# Side chains at the interface of a minibinder and a WYL domain protein

The target was a WYL domain-containing protein from Paraburkholderia, and the sequence used may cover just one of its domains. The site comprised strands, a short helix and neighbouring loops, with several tyrosines among charged side chains.

Target sequence: MKVRDLIGHLRNADPDATVMLVSYDAPDADAEPVRSVRSDEKTWTYERGSSKGRPYESVYRGEPHSELRYDCENVTYDNVSVILLAT

The binder began as this helical design of 90 residues: NLADRQIEAFRIALDLLAEWLERKGLPESYRIIAEAIESFARHAARKFTDPEELIAAFHRFLAIQLNGNGVSEEDRRAIVREHRRRAARV

The predicted pose of the binder on its target:
């Protein structure tokens, strides 16, 4: 999800609503409030490739993890900016 | 220390994979991913000094290998989450 996509969703929300994060697999009752929003001054890596013919994507902080891949094909790396929502 | 966290993380992963992939009828996938974890282990020790960064990198690597072996996104997330829970106790 890009920032512009998130703005599109938020445009229709109640401006006084509380922003909550729920983890995947967690019940909604375990959701926690977002306490901060910040940019990271360091760039992150956006990796795309294929493993045994299946496409994958991975986004992570720092430099490419090219040495840590095993039997991956057509791997590409891009530098990206991120925002971080912290609970 | 880093070496102890790394060894324990890999042991937990192999245990989870044995339980999960063999139950799903994918014993060839277990051997392939175990070989890949061995390769990760050889390279990761020289790349990281922070055990939290190593574990995060390992989870991304594991998700890639699971995807390549046909594990659904829902199941990949569940496996990585369980690994994170068990590894946090070390």
């Amino acid at each position: 999800m890009k920032v512009r996509d998130l703005i599109g969703h938020l445009r229709n929300a109640d401006p006084d609503a509380t922003v909550m994060l729920v983890s995947y697999d967690a019940p909604d009752a375990d959701a926690e409030p977002v306490r901060s929003v910040r940019s990271d001054e360091k760039t992150w890596t956006y990796e795309r490739g294929s493993s045994k013919g299946r496409p994958y994507e991975s986004v992570y902080r720092g430099e490419p993890h090219s040495e840590l891949r095993y039997d991956c094909e057509n791997v590409t790396y891009d530098n990206v900016s991120v925002i971080l929502l912290a609970t | 220390n880093l070496a102890d966290r790394q060894i324990e993380a890999f042991r937990i992963a192999l245990d989870l994979l044995a339980e999960w992939l063999e139950r799903k009828g994918l014993p060839e996938s277990y051997r392939i991913i175990a070989e890949a974890i061995e390769s990760f282990a050889r390279h990761a020790a020289r790349k990281f000094t922070d055990p939290e960064e190593l574990i995060a990198a390992f989870h991304r690597f594991l998700a890639i290998q699971l995807n390549g072996n046909g594990v659904s996104e829902e199941d990949r997330r569940a496996i990585v989450r369980e690994h994170r829970r068990r590894a946090a106790r070390v």

All structures and binding outcomes here were computational estimates, and none was measured. Each candidate was compared with the template, meaning the best design up to that point. Target residues are always identified as such, and all others belong to the binder.

## Helices 2 and 3 against the target's strands and short helix

With Asn67→Asp, the modelled interface deteriorated sharply. Asn67, in helix 3, had formed a hydrogen bond to the backbone of target Pro55, whereas the candidate could not be placed reliably on the target. Proline's backbone offers only a carbonyl acceptor, so exchanging an amide donor for a carboxylate probably turned a good pairing into a repulsive one.

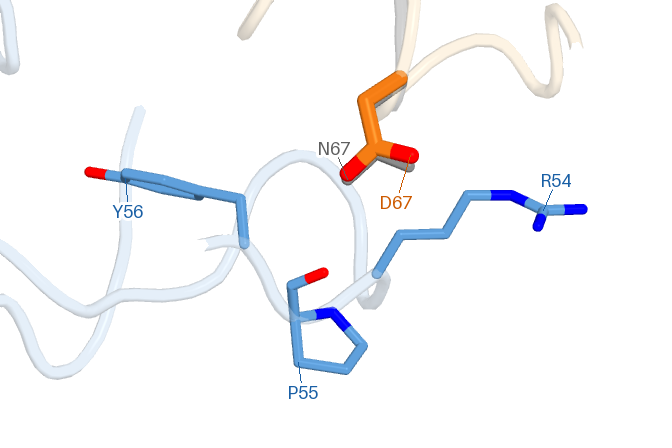
Asn67→Asp beside target Arg54, Pro55 and Tyr56, with the old side chain gray, the new one orange and the target's residues blue. The close-ups each come from a single predicted structure, whose polar contacts are dashed; some don't hold up in repeat predictions, and the text doesn't count them.

Ser39→Leu, in helix 2, left the modelled interface essentially unchanged. Serine had rested against target Tyr70, which the larger leucine only grazed. Nearby contacts were traded: His43 moved from target Glu67 to Tyr70, Ala36 lost that tyrosine, and Ala44 and Phe61 reached target Leu68. The extra hydrophobic bulk brought no net benefit, and Ser39 stayed.

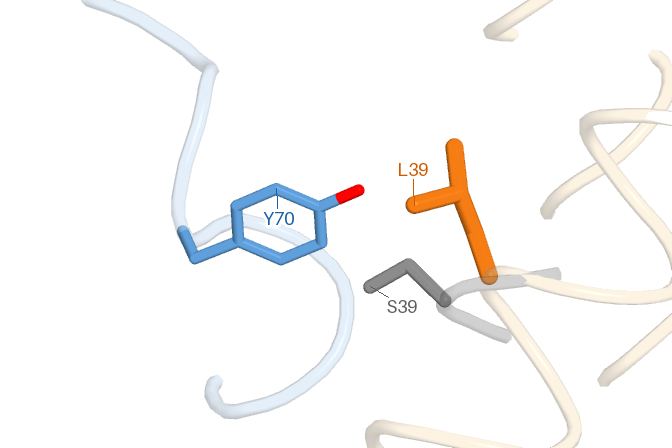
Ser39→Leu next to target Tyr70.

The pair Lys47→Tyr + Gly68→Met made the modelled interface deteriorate greatly. Lys47, in the loop after helix 2, had lain against target His65 and Leu68, while the backbone of Gly68 in helix 3 had hydrogen-bonded to target Arg54. No dependable binding mode emerged. Methionine may have crowded a close backbone approach, but its effect could not be separated from the tyrosine's.

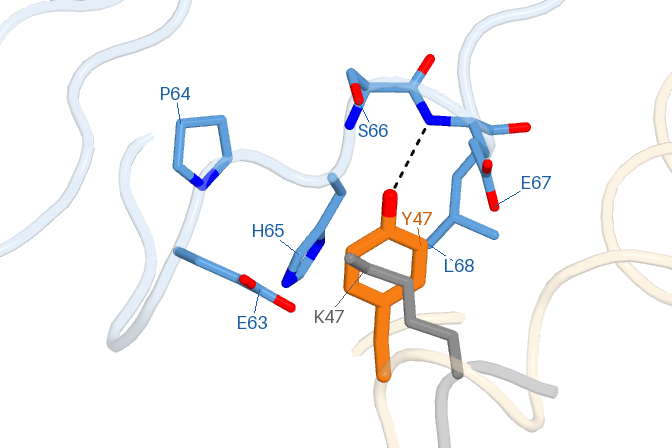
Lys47→Tyr near target His65, Glu67 and Leu68.

For Ala36→Val + Ile64→Phe, the modelled interface also deteriorated by a wide margin. Ala36 in helix 2 had touched target Tyr70, and Ile64 in helix 3 had sat against target Tyr56 and Arg69. Both replacements added volume at existing contacts, making overpacking plausible, although the complex was too uncertain to show it.

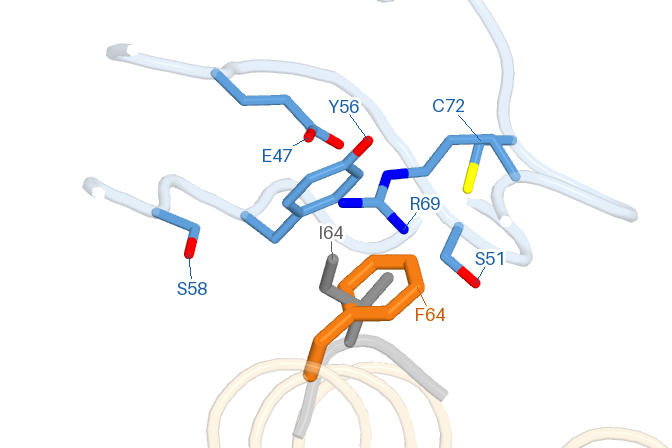
Ile64→Phe among target residues including Tyr56, Ser58 and Arg69.

## Helix 4 and the contacts with the target's loops

The next candidate carried Glu74→Lys, and the modelled interface improved. In helix 4, the glutamate had leaned on target Tyr24, next to the acidic target Asp25. Lysine only brushed these residues, so the benefit probably came from putting a positive charge where a negative one had been unfavorable. Elsewhere, Ser39 gained a hydrogen bond to target Tyr70, and His43 and Ala44 shifted their contacts much as they had with Ser39→Leu. This candidate became the template.

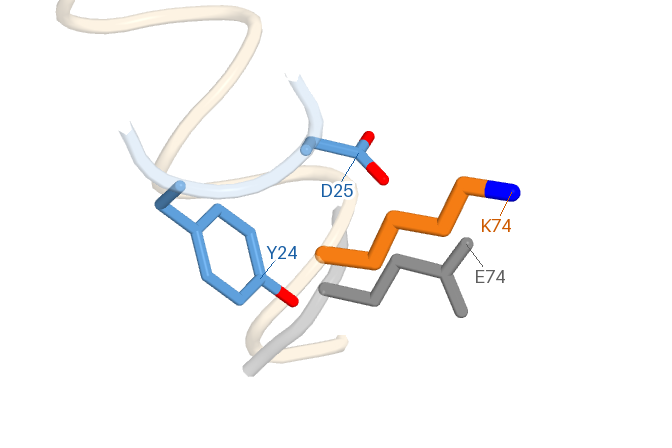
Glu74→Lys alongside target Tyr24 and Asp25.

Ser39→Thr + Lys47→His caused the modelled interface to deteriorate. Threonine still touched target Tyr70 but lacked serine's hydrogen bond. Lys47 had formed a salt bridge with target Glu67 in this template, and the shorter, mostly neutral histidine hardly reached it. These losses seemed to outweigh gains elsewhere, including a salt bridge from Glu53 to target Lys42.

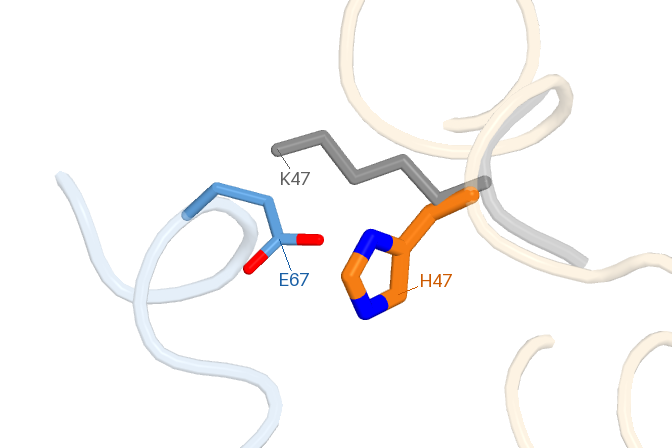
Lys47→His opposite target Glu67.

After Gly68→Tyr + Gly70→Gln, the modelled interface deteriorated severely. Gly68 had skimmed target Ser51, Lys52 and Arg54, and Gly70, in the following loop, had lightly touched the same arginine. The candidate had no trustworthy placement. Sparse contact need not mean spare room, since glycine can permit a close approach or an unusual backbone turn.

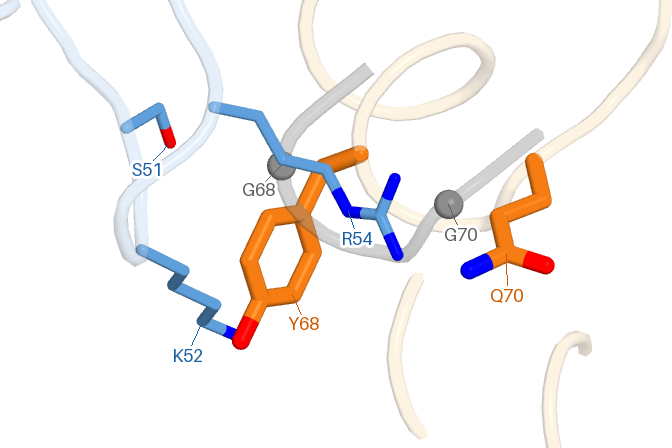
Gly68→Tyr + Gly70→Gln laid onto the template's pose, near target Ser51, Lys52 and Arg54.

With Gln65→Lys + Arg77→Trp, the modelled interface improved. Gln65 in helix 3 had scarcely reached target Asp71, whereas lysine formed a salt bridge with it and a hydrogen bond to target Tyr70. In helix 4, tryptophan kept arginine's contact with target Tyr24 and extended to target Ser23. Charge pairing and a broad aromatic face were both plausible contributors, and both replacements entered the template.

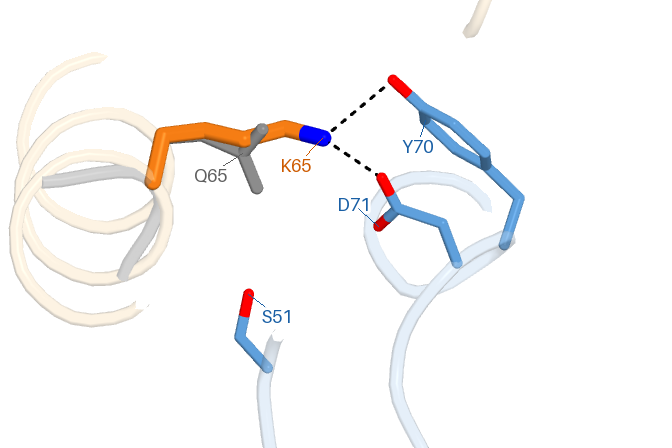
Gln65→Lys with target Ser51, Tyr70 and Asp71.

The modelled interface deteriorated steeply with Phe48→Tyr + Lys65→Leu. The loop residue Phe48 had rested on target His65, and Lys65 had bonded to target Tyr70 and Asp71. The new contacts could not be established with confidence. Leucine could supply neither of lysine's polar interactions, though tyrosine's added hydroxyl might also have been hard to accommodate.

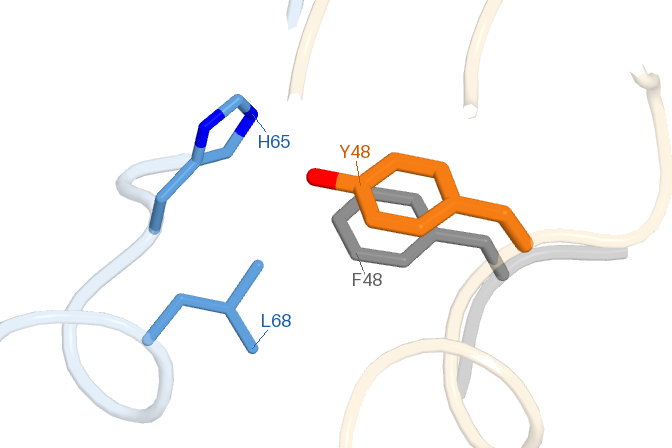
Phe48→Tyr beside target His65 and Leu68.

Gly70→Trp was tried alone, and the modelled interface deteriorated drastically. The glycine had made only glancing contact with target Arg54, yet its replacement left no reliable complex. Lost contacts hardly explained this. Since the glutamine candidate had also fared poorly, the turn between helices 3 and 4 may have depended on glycine's flexibility or small size.

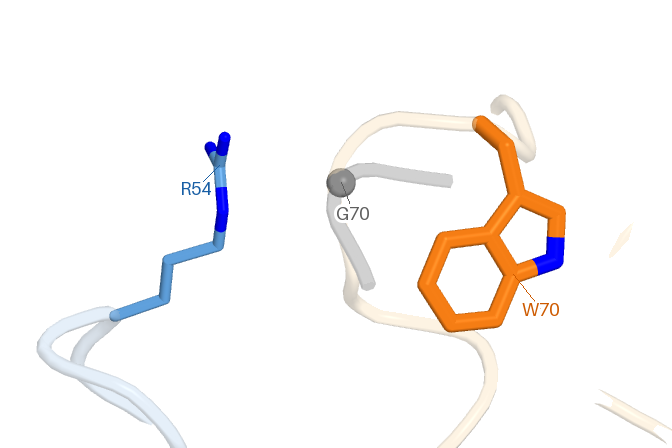
Gly70→Trp superimposed on the template's pose, next to target Arg54.

Under Lys74→Glu + Trp77→Arg, which restored two starting residues, the modelled interface deteriorated. Lys74 had by then formed a salt bridge with target Asp25, while glutamate merely grazed target Tyr24. Arginine held on to that tyrosine but lost target Ser23. The result fitted a preference for positive charge near the aspartate, without isolating either position.

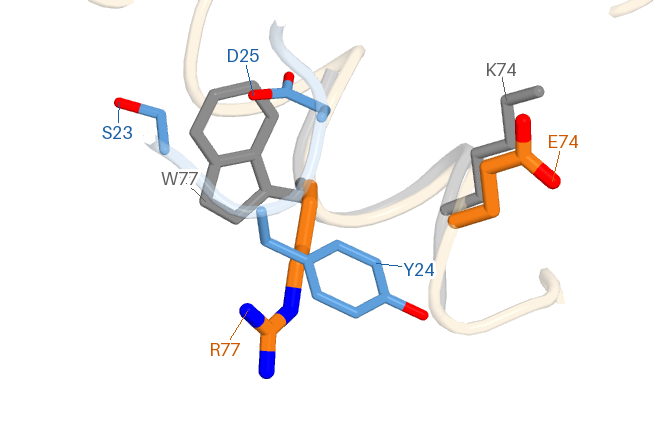
Lys74→Glu + Trp77→Arg facing target Ser23, Tyr24 and Asp25.

Glu73→Ile, also in helix 4, produced a large deterioration in the modelled interface. Both side chains lay against target Tyr24, so the contacts did not account for it. One possibility was that a branched hydrophobic residue suited the start of this helix less well than glutamate.

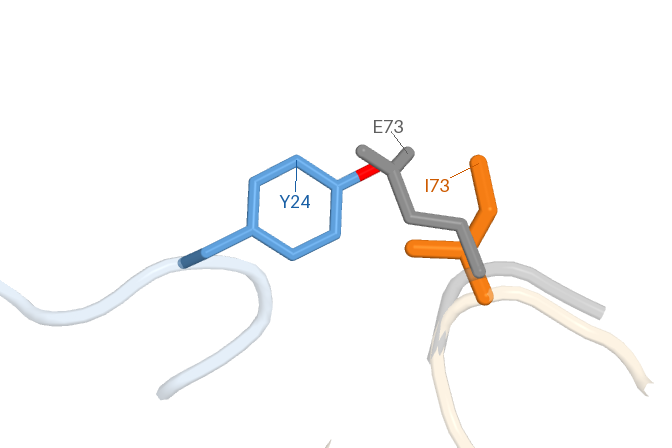
Glu73→Ile beside target Tyr24.

## The binding face of helix 3

With Phe61→Val, the modelled interface deteriorated heavily. Phenylalanine had spanned target Leu68 and Tyr70, but valine reached only the leucine. Lys65 also lost its hydrogen bond to target Tyr70, Asn67 lost one to the backbone of target Arg54, and Lys47 traded packing against target Glu67 for a bond to the backbone of target Pro64. Removing the ring appeared to unsettle much of the surrounding interface.

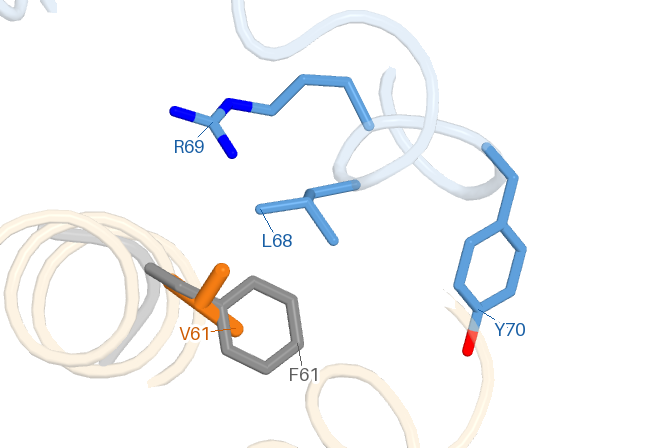
Phe61→Val against target Leu68, Arg69 and Tyr70.

Lys47→Ile + Ile64→Leu came next, and the modelled interface deteriorated greatly. Lys47 had paired with target Glu67, and Ile64 had fitted against target Tyr56 and Arg69. No convincing arrangement was found for the candidate. Isoleucine could not preserve the salt bridge, and leucine's different branching may have spoiled the fit at position 64, so either could have been responsible.

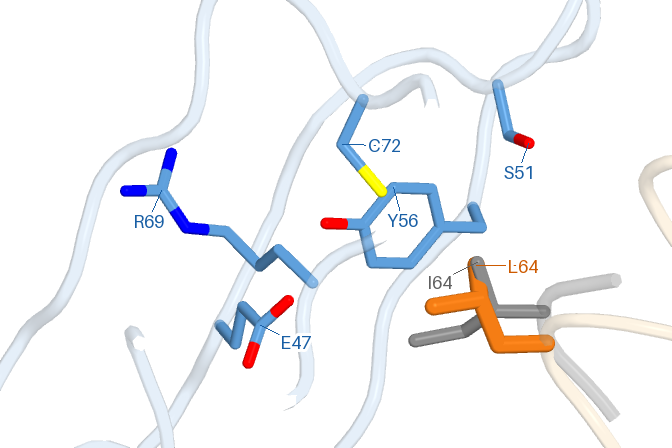
Ile64→Leu with nearby target residues including Tyr56, Arg69 and Cys72.

For Ile12→Arg + Arg60→Leu, the modelled interface improved. Position 12, in helix 1, had no persistent contact with the target before or after. Arg60 had touched target Tyr60 and hydrogen-bonded to the backbone of target Val59, while leucine gave up that bond and settled against target Ser58 and Tyr60. A compact hydrophobic group may have suited this strand surface, though an indirect effect of Arg12 remained possible. Both were carried into the template.

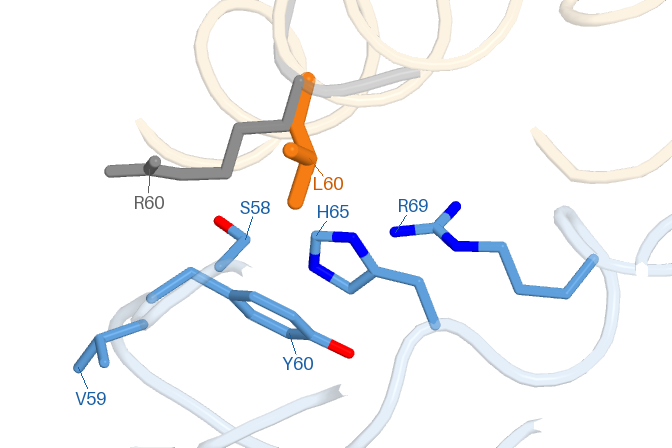
Arg60→Leu near target Ser58, Val59 and Tyr60.

Ile64→Ala + Asn67→Leu made the modelled interface deteriorate sharply. Alanine lost the packing against target Tyr56 and Arg69, although its backbone bonded to target Ser51. Leucine lay against target Arg54 and Tyr56 without asparagine's hydrogen bond to target Pro55. Leu60 also parted from target Ser58, and Asn69 lost its bond to target Lys52. The new contacts apparently compensated poorly for the old.

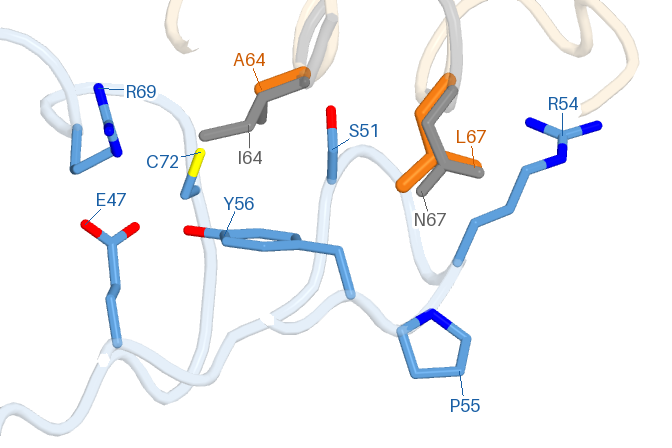
Ile64→Ala + Asn67→Leu amid target Ser51, Arg54, Pro55, Tyr56 and Arg69.

When Leu60→Arg + Trp77→Arg restored the original arginines, the modelled interface deteriorated. Arg60 touched target Tyr60 but neither kept target Ser58 nor recovered its earlier backbone bond. Position 77 contacted target Tyr24 either way. The outcome was consistent with a preference for hydrophobic packing at one or both sites.

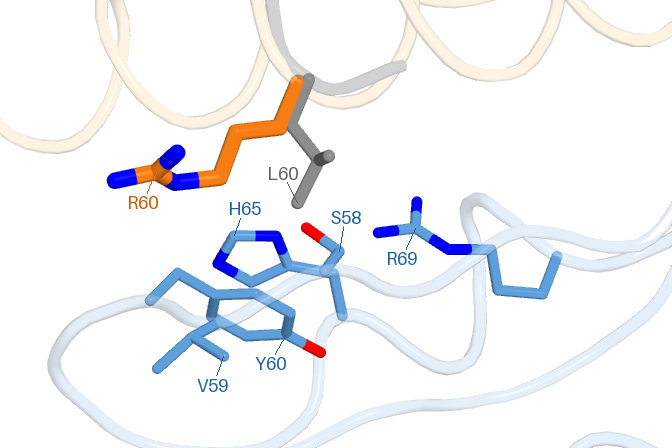
Leu60→Arg across from target Ser58, Val59 and Tyr60.

With Phe61→His + Gly68→Ala, the modelled interface held roughly steady, and the template was retained. Histidine kept target Leu68 but lost target Tyr70, while alanine nestled against target Ser51 and Lys52. Ala57 gained contact with target His65, and Asn69 lost its bond to target Lys52. Valine at position 61 had lost the same tyrosine contact and fared far worse, so that loss alone seemed an insufficient explanation. A flat ring may have mattered more, or Ala68 may have offset a cost.

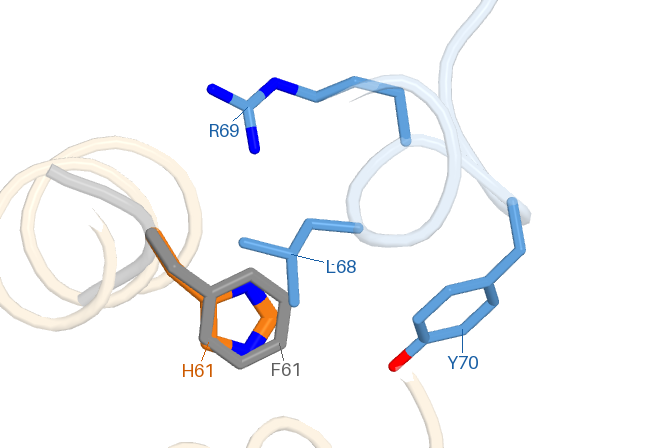
Phe61→His beside target Leu68, Arg69 and Tyr70.

## The interface as a whole

The best design combined Ile12→Arg + Arg60→Leu + Gln65→Lys + Glu74→Lys + Arg77→Trp. Its modelled interface had improved greatly over the start and was predicted with confidence.

Final sequence: NLADRQIEAFRRALDLLAEWLERKGLPESYRIIAEAIESFARHAARKFTDPEELIAAFHLFLAIKLNGNGVSEKDRWAIVREHRRRAARV

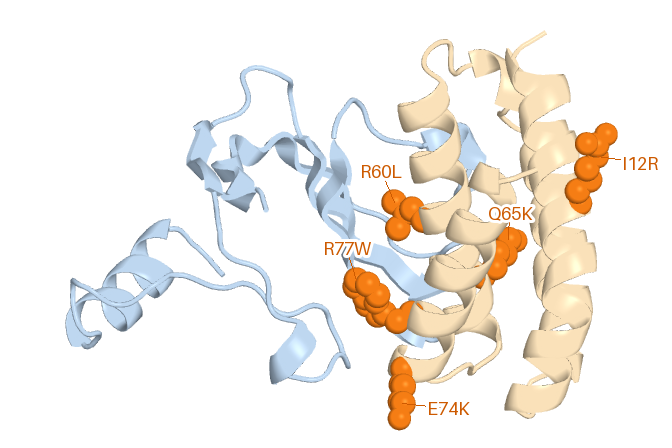
The whole final complex, with the target pale blue, the binder pale orange and the side chains that differ from the start as orange spheres.

The predictions favored a hydrophobic face on helix 3: Leu60 against target Ser58 and Tyr60, a ring at position 61 against target Leu68, and Ile64 against target Tyr56 and Arg69. Phe40, His43, Ala44 and Phe48 extended the packing around target His65, Leu68 and Tyr70, while Trp77 covered target Tyr24.

Around that face, they favored lysines opposite the target's acids, with Lys47 at target Glu67, Lys65 at target Asp71 and Lys74 at target Asp25. They also favored a hydrogen-bond donor, Asn67, facing the backbone of target Pro55. Single replacements supported the choices at positions 61, 67 and 74, whereas those at 47, 60, 64, 65 and 77 rested on paired changes.

The predictions argued against an acid at position 67 or 74, valine at 61, isoleucine at 73 and removal of the salt-bridging lysines. Where helix 3 ended beside target Lys52 and Arg54, they favored keeping bulk away, with glycine or perhaps alanine at position 68 and glycine at 70.